# A nanobody against a DUF3240 domain-containing protein

The nanobody covers a patch of the DUF3240 domain-containing protein from a Rhodocyclaceae bacterium where a helix ends and a short loop leads into a β-strand. Every structure and outcome here comes from computational prediction, with nothing measured in a lab.

Target sequence: MSSTRHNACLKLILPSALEEQVIDHLLRHPEGVGPFLAYRADGHGRPGSIASSGEQVRGRAARVVVEIQLDAGRAPALVAGLKAELPNADIAWWLTPLMDSGDFS

Starting nanobody: QVQLVESGGGLVQAGGSLRLSCAASGSILNMYYTGWYRQAPGKQRELVAAINSGGKTTYADSVKGRFTISRDNAKNTVYLQMNSLKPGDTAVYYCNLWIERGFLFVLYWGQGTQVTVSS

Predicted structure:
């Protein structure tokens, strides 16, 4: 049985308003993309990233983090495609090696 | 595990119709996003149609107006109704399915079903 274990993890940090569009992009471009999840986080320390008046009053930015297991070789194309669809969007990203993964099934 | 089983492929004359089914079996919580892709010999696999959990559909330009995707959540099955078939629709058709499993969205592919449209 061939393994479908991916060797990298791409993290995207994005404004909550962009969650649906970013996730839809992933769903439409499945080649080389593995399991992913999304969760909320509060952003700190970047004044220019605070966009809404509610966020500016609290000094925090509501963010969604999308964590994607994927083939490392496909990450540049995926990032480029997201940038093309969402130019100038307030999205940060990291790519890290994934040493191992699994589940208890 | 989850298995996807495509059915409904075959040989059909141009102008004819086929209905493809993709049934998901195994341990699944829900179907999140599913679609049909096709691959002709020597070509890359291309999206044909997709449907999300809210029922929103997406179609390749080449099949709009002729193909319809639908889903039956009670049966964990997705369908592709293909009308007005053309020889250019000849390909292996694959379904895929994103599901929630262990709080992740995980992708499964079927093994494919052949559609051949004769002139």
């Amino acid at each position: 049985m061939s393994s479908t274990r991916h060797n990298a993890c791409l993290k995207l940090i994005l404004p909550s308003a962009l969650e649906e569009q970013v996730i839809d992009h992933l769903l439409r471009h499945p080649e080389g993309v593995g399991p992913f999840l999304a969760y909320r986080a509060d952003g700190h320390g970047r004044p220019g990233s605070i966009a809404s008046s509610g966020e500016q009053v609290r000094g925090r930015a509501a963010r969604v983090v999308v964590e994607i297991q994927l083939d490392a070789g496909r990450a540049p194309a995926l990032v480029a495609g997201l940038k093309a669809e969402l130019p100038n969007a307030d999205i940060a990203w990291w790519l890290t090696p994934l040493m191992d993964s699994g589940d208890f099934s | 595990q989850v298995q996807l089983v495509e059915s409904g492929g075959g040989l059909v004359q141009a102008g004819g119709s086929l209905r493809l089914s993709c049934a998901a079996s195994g341990s699944i919580l829900n179907m999140y996003y599913t679609g049909w892709y096709r691959q002709a010999p020597g070509k890359q696999r291309e999206l044909v149609a997709a449907i999300n959990s809210g029922g929103k559909t997406t179609y390749a330009d080449s099949v709009k107006g002729r193909f319809t995707i639908s889903r039956d959540n009670a049966k964990n099955t997705v369908y592709l109704q293909m009308n007005s078939l053309k020889p250019g629709d000849t390909a292996v058709y694959y379904c895929n399915l994103w599901i929630e499993r262990g709080f992740l969205f995980v992708l499964y592919w079927g093994q494919g079903t052949q559609v051949t449209v004769s002139s």

Numbering is sequential along each chain, with no antibody scheme, and residues belong to the binder unless marked as the target's.

## CDR3 along the target strand

The starting design is the first reference. In it, Phe103 only grazes target Leu37, while Phe105 rests against target Phe36 and pairs with its backbone. The first variant combines p.Phe103Arg and p.Phe105Tyr. Predicted affinity rises sharply, and this becomes the reference. Arg103 forms a salt bridge with target Glu19, lies against target Ala38 and hydrogen bonds to its backbone. Tyr105 keeps the old contacts and adds target Ile23. CDR3 probably gains from both longer strand pairing and contact with the helix, though the two substitutions cannot be credited separately.

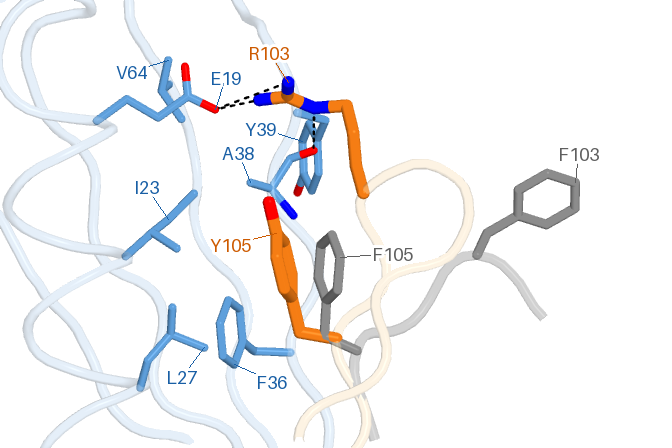
The p.Phe103Arg and p.Phe105Tyr substitutions, old side chains gray and new ones orange, with target residues including Glu19, Ile23, Phe36 and Ala38 in blue. Here and below, any dashes link polar atoms that lie close in one sampled model; a bond that most other predictions lack is treated as absent in the text.

Next, p.Arg103Asn and p.Tyr105Leu replace the side chains reaching target Glu19 and Ile23. The calculation strongly disfavors the pair. Asn103 loses the salt bridge and the bonds to target Ala38, while Leu105 holds target Phe36 but misses Ile23. Both replacements may simply be too short.

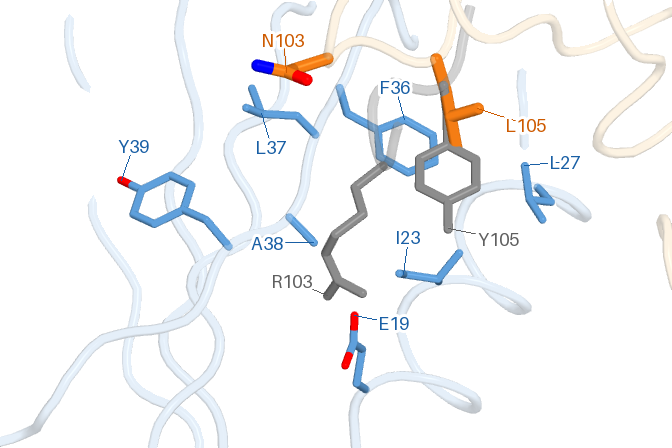
The p.Arg103Asn and p.Tyr105Leu substitutions beside target Glu19, Ile23, Phe36 and Ala38.

With p.Arg103Gly and p.Leu104Met, the arginine bonded to target Glu19 and Ala38 changes along with the leucine lying on target Leu37. Predicted affinity falls steeply. Met104 spreads over target Pro35, Phe36 and Leu37, but Gly103 keeps none of the arginine's bonds, and Tyr105 leaves target Ile23. Broader nonpolar contact apparently cannot make up for this.

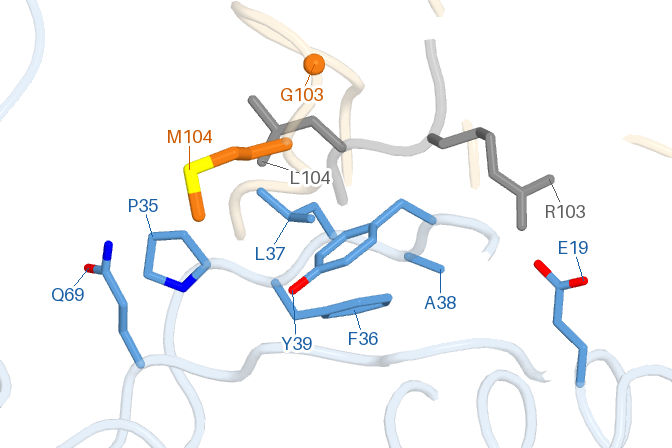
The p.Arg103Gly and p.Leu104Met substitutions with target Glu19 and Pro35 through Tyr39.

Gly102 merely brushes target Leu37. Here p.Gly102Ile accompanies p.Arg103Ala, which shortens the partner of target Glu19. The combination is predicted to be severely damaging. No reliable binding arrangement emerges, so there are no contacts to interpret. Losing the arginine or restricting a flexible glycine turn could each contribute.

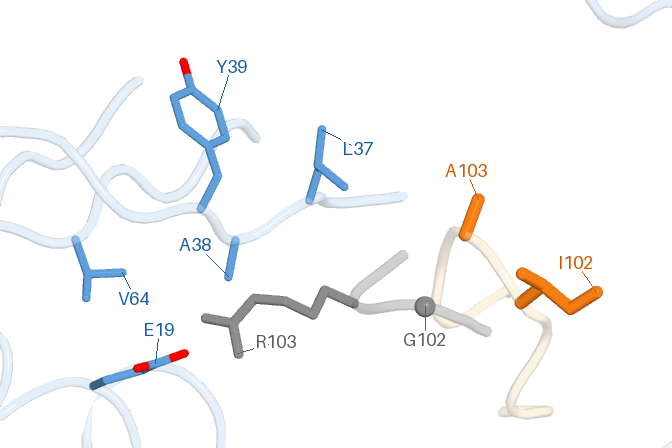
The p.Gly102Ile and p.Arg103Ala variant laid onto the earlier design's pose, near target Glu19, Leu37 and Ala38.

Another variant pairs p.Arg103Ser with p.Leu104Met, again changing the residues on target Glu19, Ala38 and Leu37. It is heavily disfavored by the calculation. Met104 covers more of the strand, but Ser103 does not bond to target Ala38. Tyr105 loses target Ile23, and Trp98 loses a hydrogen bond to the backbone of target Leu27, suggesting that the disturbance spreads along CDR3.

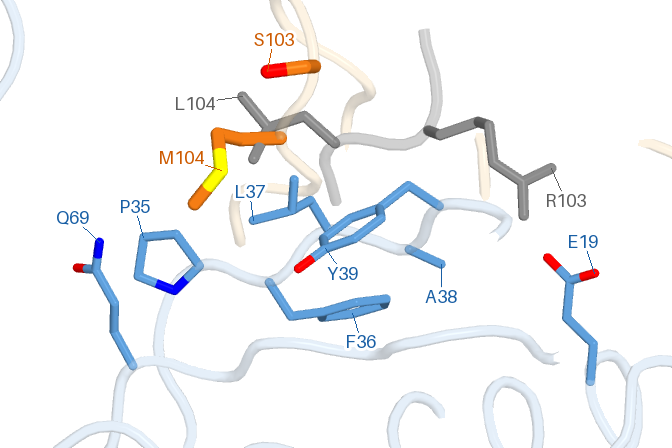
The p.Arg103Ser and p.Leu104Met substitutions with target Glu19, Pro35, Leu37 and Ala38.

## Beside the target loop

The substitutions p.Gly102Asp and p.Leu107Asn alter the glycine near target Leu37 and a leucine resting on target Pro30. They are predicted to be advantageous, and both enter the reference. Asp102 still makes little contact, but Asn107 hydrogen bonds to the backbone of target Val33, and Asn96 now meets target Pro30. A small amide plausibly suits the exposed loop backbone, although Asp102 could also help by shaping the CDR3 turn.

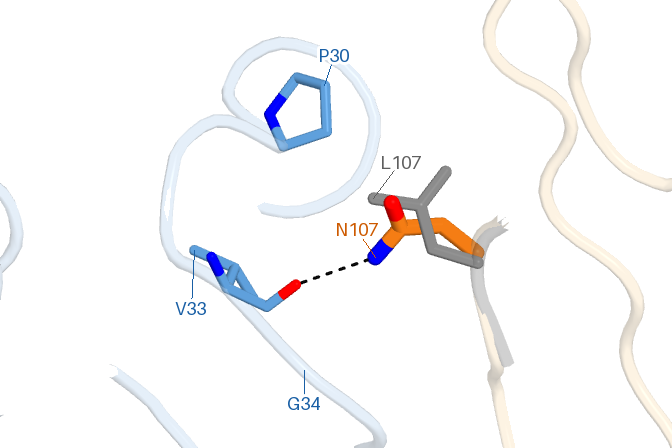
The p.Leu107Asn substitution beside target Pro30, Val33 and Gly34.

## CDR1 at the end of the helix

Met31 has no consistent partner, whereas Tyr33 sits on target Leu27. With p.Met31Val and p.Tyr33Arg, predicted affinity falls a long way. Arg33 lies against target Leu27 and Arg28 and bonds to the leucine's backbone, so the contacts alone do not explain the drop. Repulsion from target Arg28 is one possibility, and an effect of Val31 on loop shape is another.

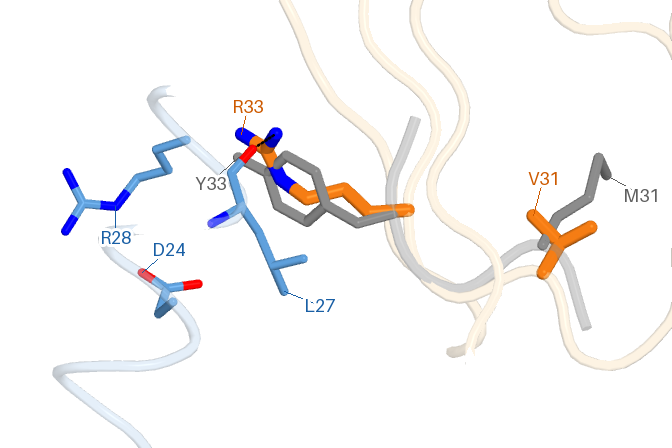
The p.Met31Val and p.Tyr33Arg substitutions with target Asp24, Leu27 and Arg28.

Next, p.Tyr32Ala removes a ring from target Leu27, and p.Glu100Arg reverses the charge of a CDR3 residue with no stable target contact. The pair is predicted to be tolerated, with essentially no change, and the reference stays. Neither new residue engages the target. Added contacts elsewhere, including Tyr33 with target Arg28 and Tyr105 with target Leu27, may offset the missing ring.

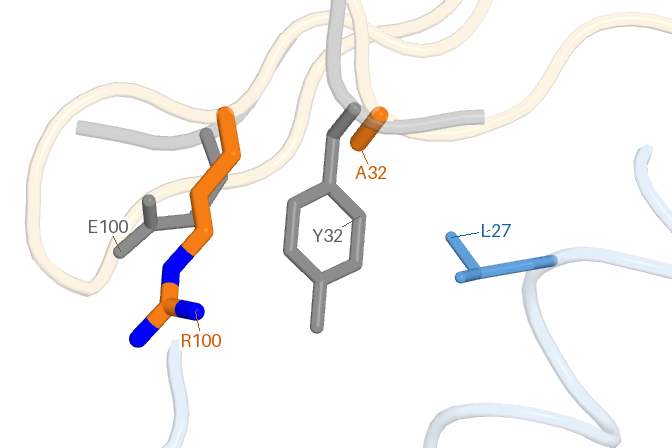
The p.Tyr32Ala and p.Glu100Arg substitutions with target Leu27.

The same p.Glu100Arg now comes with p.Tyr33Phe, which takes the hydroxyl off another ring on target Leu27. The calculation favors this variant, and both substitutions are carried forward. Phe33 contacts target Leu27 and Arg28, while Arg100 remains without a partner. A plain ring may sit more comfortably against the leucine and the target arginine's hydrocarbon stem, but a longer-range contribution from Arg100 cannot be excluded.

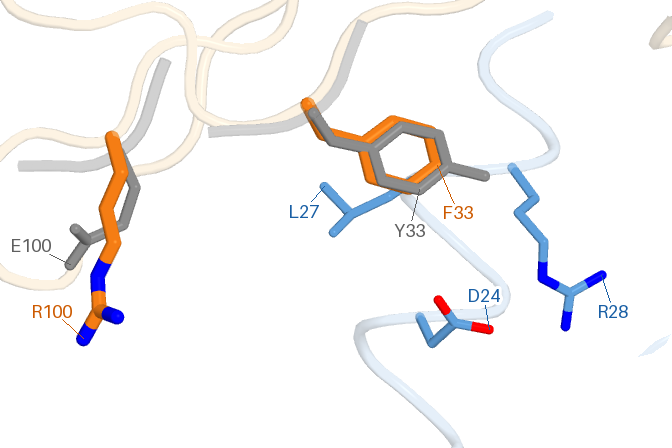
The p.Tyr33Phe and p.Glu100Arg substitutions with target Asp24, Leu27 and Arg28.

## The nonpolar center and its rim

Trp98 now nestles among target Leu27, Pro30, Val33 and Phe36, hydrogen bonding to the leucine's backbone, while Tyr105 spans target Ile23 and Phe36. Introducing p.Trp98Tyr and p.Tyr105Trp is predicted to be very damaging. Tyr98 loses that bond and the contact with target Val33, and framework Tyr37 loses its bond to the backbone of target Arg28. Trp105 adds target Ala38. The likeliest cost is the indole at 98, which combines a broad face with a well-placed hydrogen bond donor.

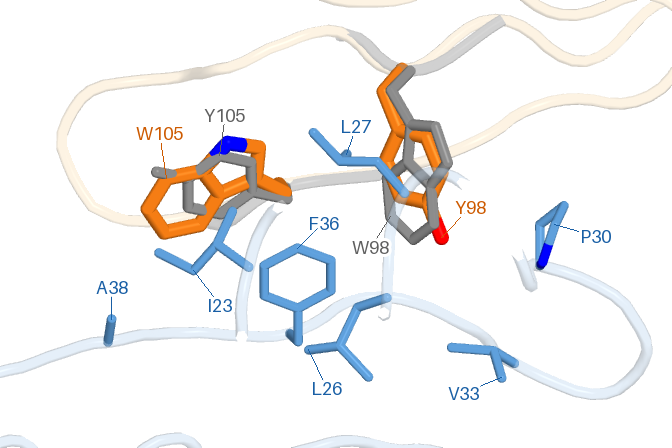
The p.Trp98Tyr and p.Tyr105Trp substitutions among target Ile23, Leu27, Pro30, Val33 and Phe36.

Asn96 touches target Pro30, and Leu104 touches target Leu37. After p.Asn96Gly and p.Leu104Met, predicted affinity falls sharply. Met104 retains its partner, but Gly96 has none. Phe33 and Tyr37 also lose target Arg28, and framework Arg45 loses its salt bridge with target Glu31. Asn96 may help seat this whole side, although Met104 appears only in disfavored variants and could share the blame.

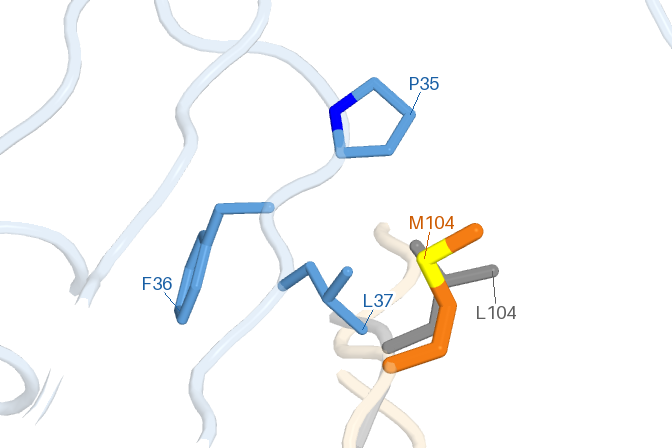
The p.Leu104Met substitution beside target Pro35, Phe36 and Leu37.

The following variant applies p.Phe33Arg to the ring on target Leu27 and Arg28, and p.Tyr105Phe to the ring on target Ile23 and Phe36. It is disfavored by the calculation. Both positions keep their contacts, and Arg33 even adds a bond to the backbone of target Leu27. Positive charge beside target Arg28 is again a plausible cost, while the value of the hydroxyl at 105 stays unresolved.

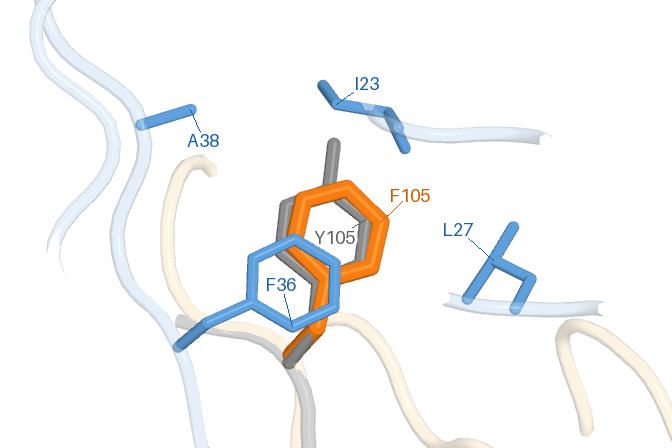
The p.Tyr105Phe substitution with target Ile23, Leu27, Phe36 and Ala38.

Combining p.Trp98Tyr with p.Tyr105Arg changes both rings that lean on target Phe36. Predicted affinity falls greatly, and the binder cannot be placed with confidence. Shrinking one ring and replacing the other with a charged side chain probably suits this nonpolar patch poorly.

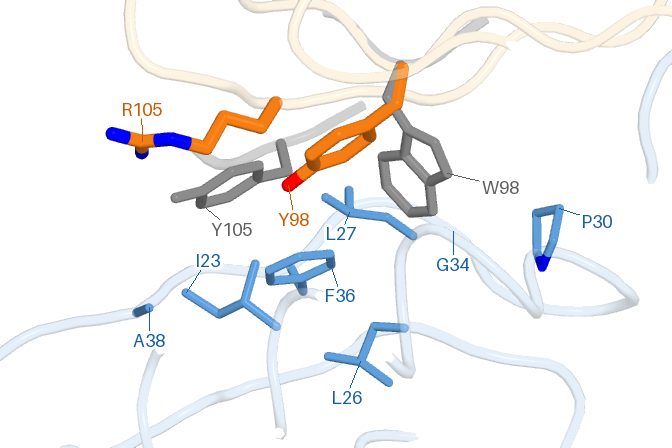
The p.Trp98Tyr and p.Tyr105Arg variant laid onto the earlier design's pose, near target Ile23, Leu27, Pro30 and Phe36.

With p.Phe33Trp and p.Asn96Trp, larger side chains replace the phenylalanine on target Leu27 and Arg28 and the asparagine on target Pro30. The calculation strongly disfavors them. Trp33 adds a hydrogen bond to target Asp24, and Trp96 still meets the proline. However, Tyr37 loses its bond to target Arg28, and Arg45 its salt bridge with target Glu31. The bulk may push these framework residues out of position.

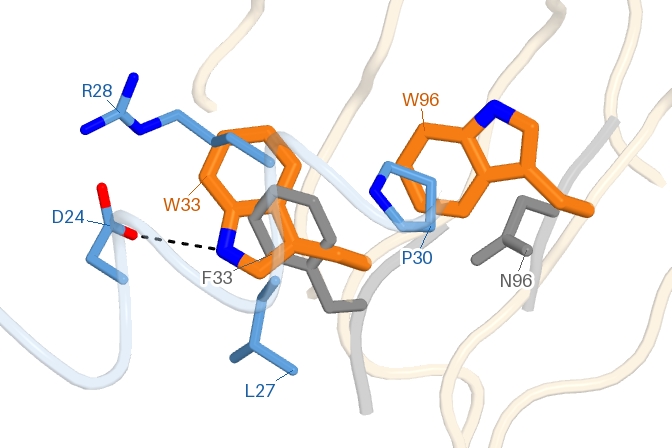
The p.Phe33Trp and p.Asn96Trp substitutions with target Asp24, Leu27, Arg28 and Pro30.

Phe33 and Trp98 both cover target Leu27, with the tryptophan extending to target Phe36. The p.Phe33Asp and p.Trp98Val variant is predicted to be severely damaging and yields no dependable complex. Presumably too little nonpolar surface remains to cover the end of the helix.

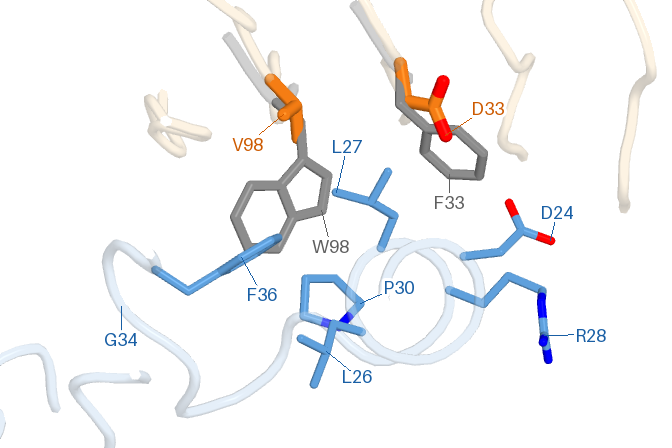
The p.Phe33Asp and p.Trp98Val variant laid onto the earlier design's pose, near target Leu27, Arg28, Pro30 and Phe36.

## Across helix, loop and strand

Here p.Phe33Tyr restores the hydroxyl to the ring on target Leu27 and Arg28, and p.Tyr105Val shortens the residue spanning target Ile23 and Phe36. A large fall in predicted affinity follows. Tyr33 keeps its partners, but Val105 misses target Ile23, and Arg103 loses its backbone pairing with target Ala38. As with leucine earlier, a side chain at 105 without a ring seems to lack the reach.

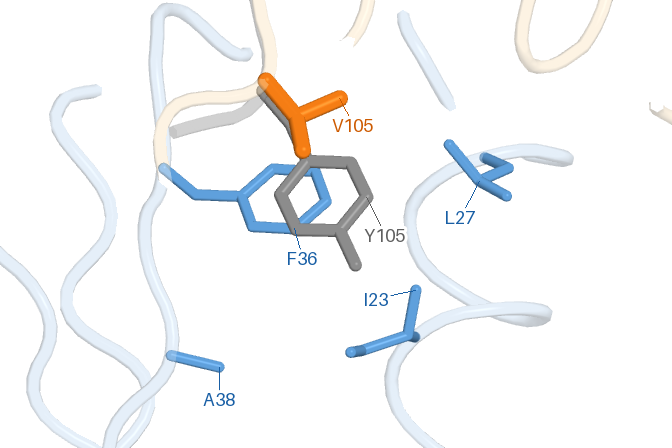
The p.Tyr105Val substitution with target Ile23, Leu27, Phe36 and Ala38.

The same p.Phe33Tyr is then paired with p.Asn96Asp, at the residue touching target Pro30. This is strongly disfavored by the calculation. Tyr33 again holds its contacts, but Asp96 almost leaves the proline, and Asn107 loses its bond to target Val33. A carboxylate may be costly to bury beside a proline and close to target Glu31.

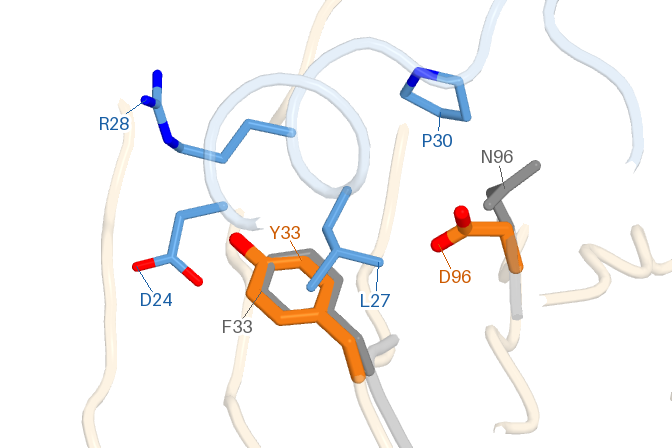
The p.Phe33Tyr and p.Asn96Asp substitutions with target Asp24, Leu27, Arg28 and Pro30.

In the current reference, Arg103 pairs with the backbone of target Ala38 and lies on target Tyr39, without its earlier salt bridge. This variant joins p.Arg103Ser to p.Asn96Asp, beside target Pro30. Predicted affinity falls. Ser103 bonds to the backbone of target Ala38 but loses Tyr39. Asp96 again hardly reaches target Pro30, and Asn107 again loses its bond. Preserved strand pairing may explain why this drop is milder than that of the earlier serine variant, although the backgrounds differ.

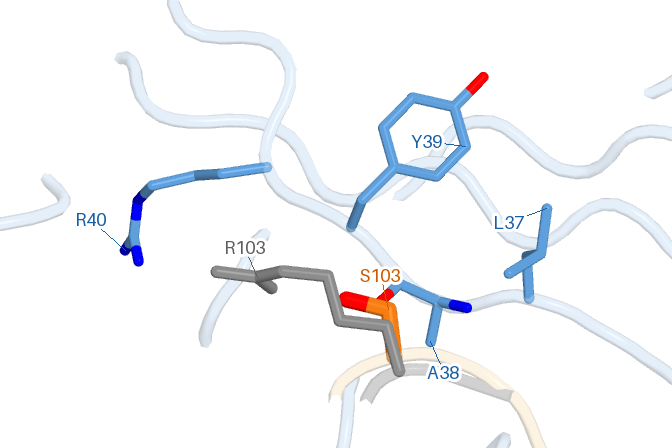
The p.Arg103Ser substitution beside target Leu37, Ala38, Tyr39 and Arg40.

## The whole interface

The best design carries p.Tyr33Phe, p.Glu100Arg, p.Gly102Asp, p.Phe103Arg, p.Phe105Tyr and p.Leu107Asn. Its predicted affinity is far above that of the starting nanobody, and its interface is modelled with confidence.

Final nanobody: QVQLVESGGGLVQAGGSLRLSCAASGSILNMYFTGWYRQAPGKQRELVAAINSGGKTTYADSVKGRFTISRDNAKNTVYLQMNSLKPGDTAVYYCNLWIRRDRLYVNYWGQGTQVTVSS

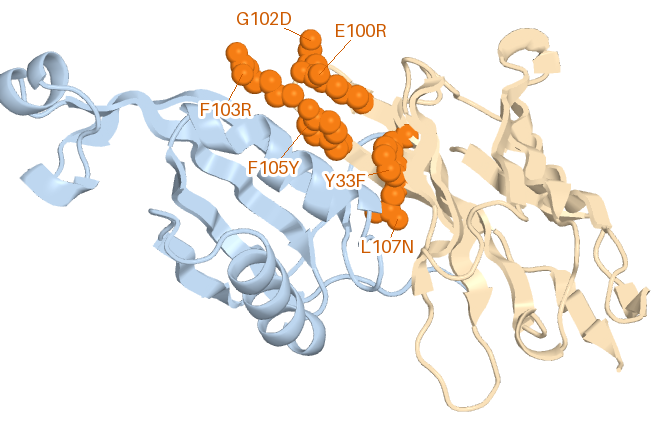
The final complex, with the target pale blue, the binder pale orange and side chains that differ from the start as orange spheres.

The substitutions all come in pairs, so preferences at single positions are inferences. The predictions favor aromatic cover for the target's nonpolar patch: Trp98 between target Leu27 and Phe36, Tyr105 reaching target Ile23, and Phe33 against target Leu27 and Arg28. Along the strand, they favor backbone pairing with target Phe36 and Ala38, with a long arginine at 103 and leucine at 104. At the loop, they favor small neutral amides, Asn96 on target Pro30 and Asn107 bonded to target Val33, with framework Tyr37 and Arg45 keeping their polar contacts.

The calculation disfavors variants with a charge at 33, a smaller residue at 98, a short one at 103, a nonaromatic one at 105, or glycine, aspartate or tryptophan at 96. Extra contact from methionine at 104 or added tryptophans is not expected to pay when established hydrogen bonds and salt bridges are lost in the same variant.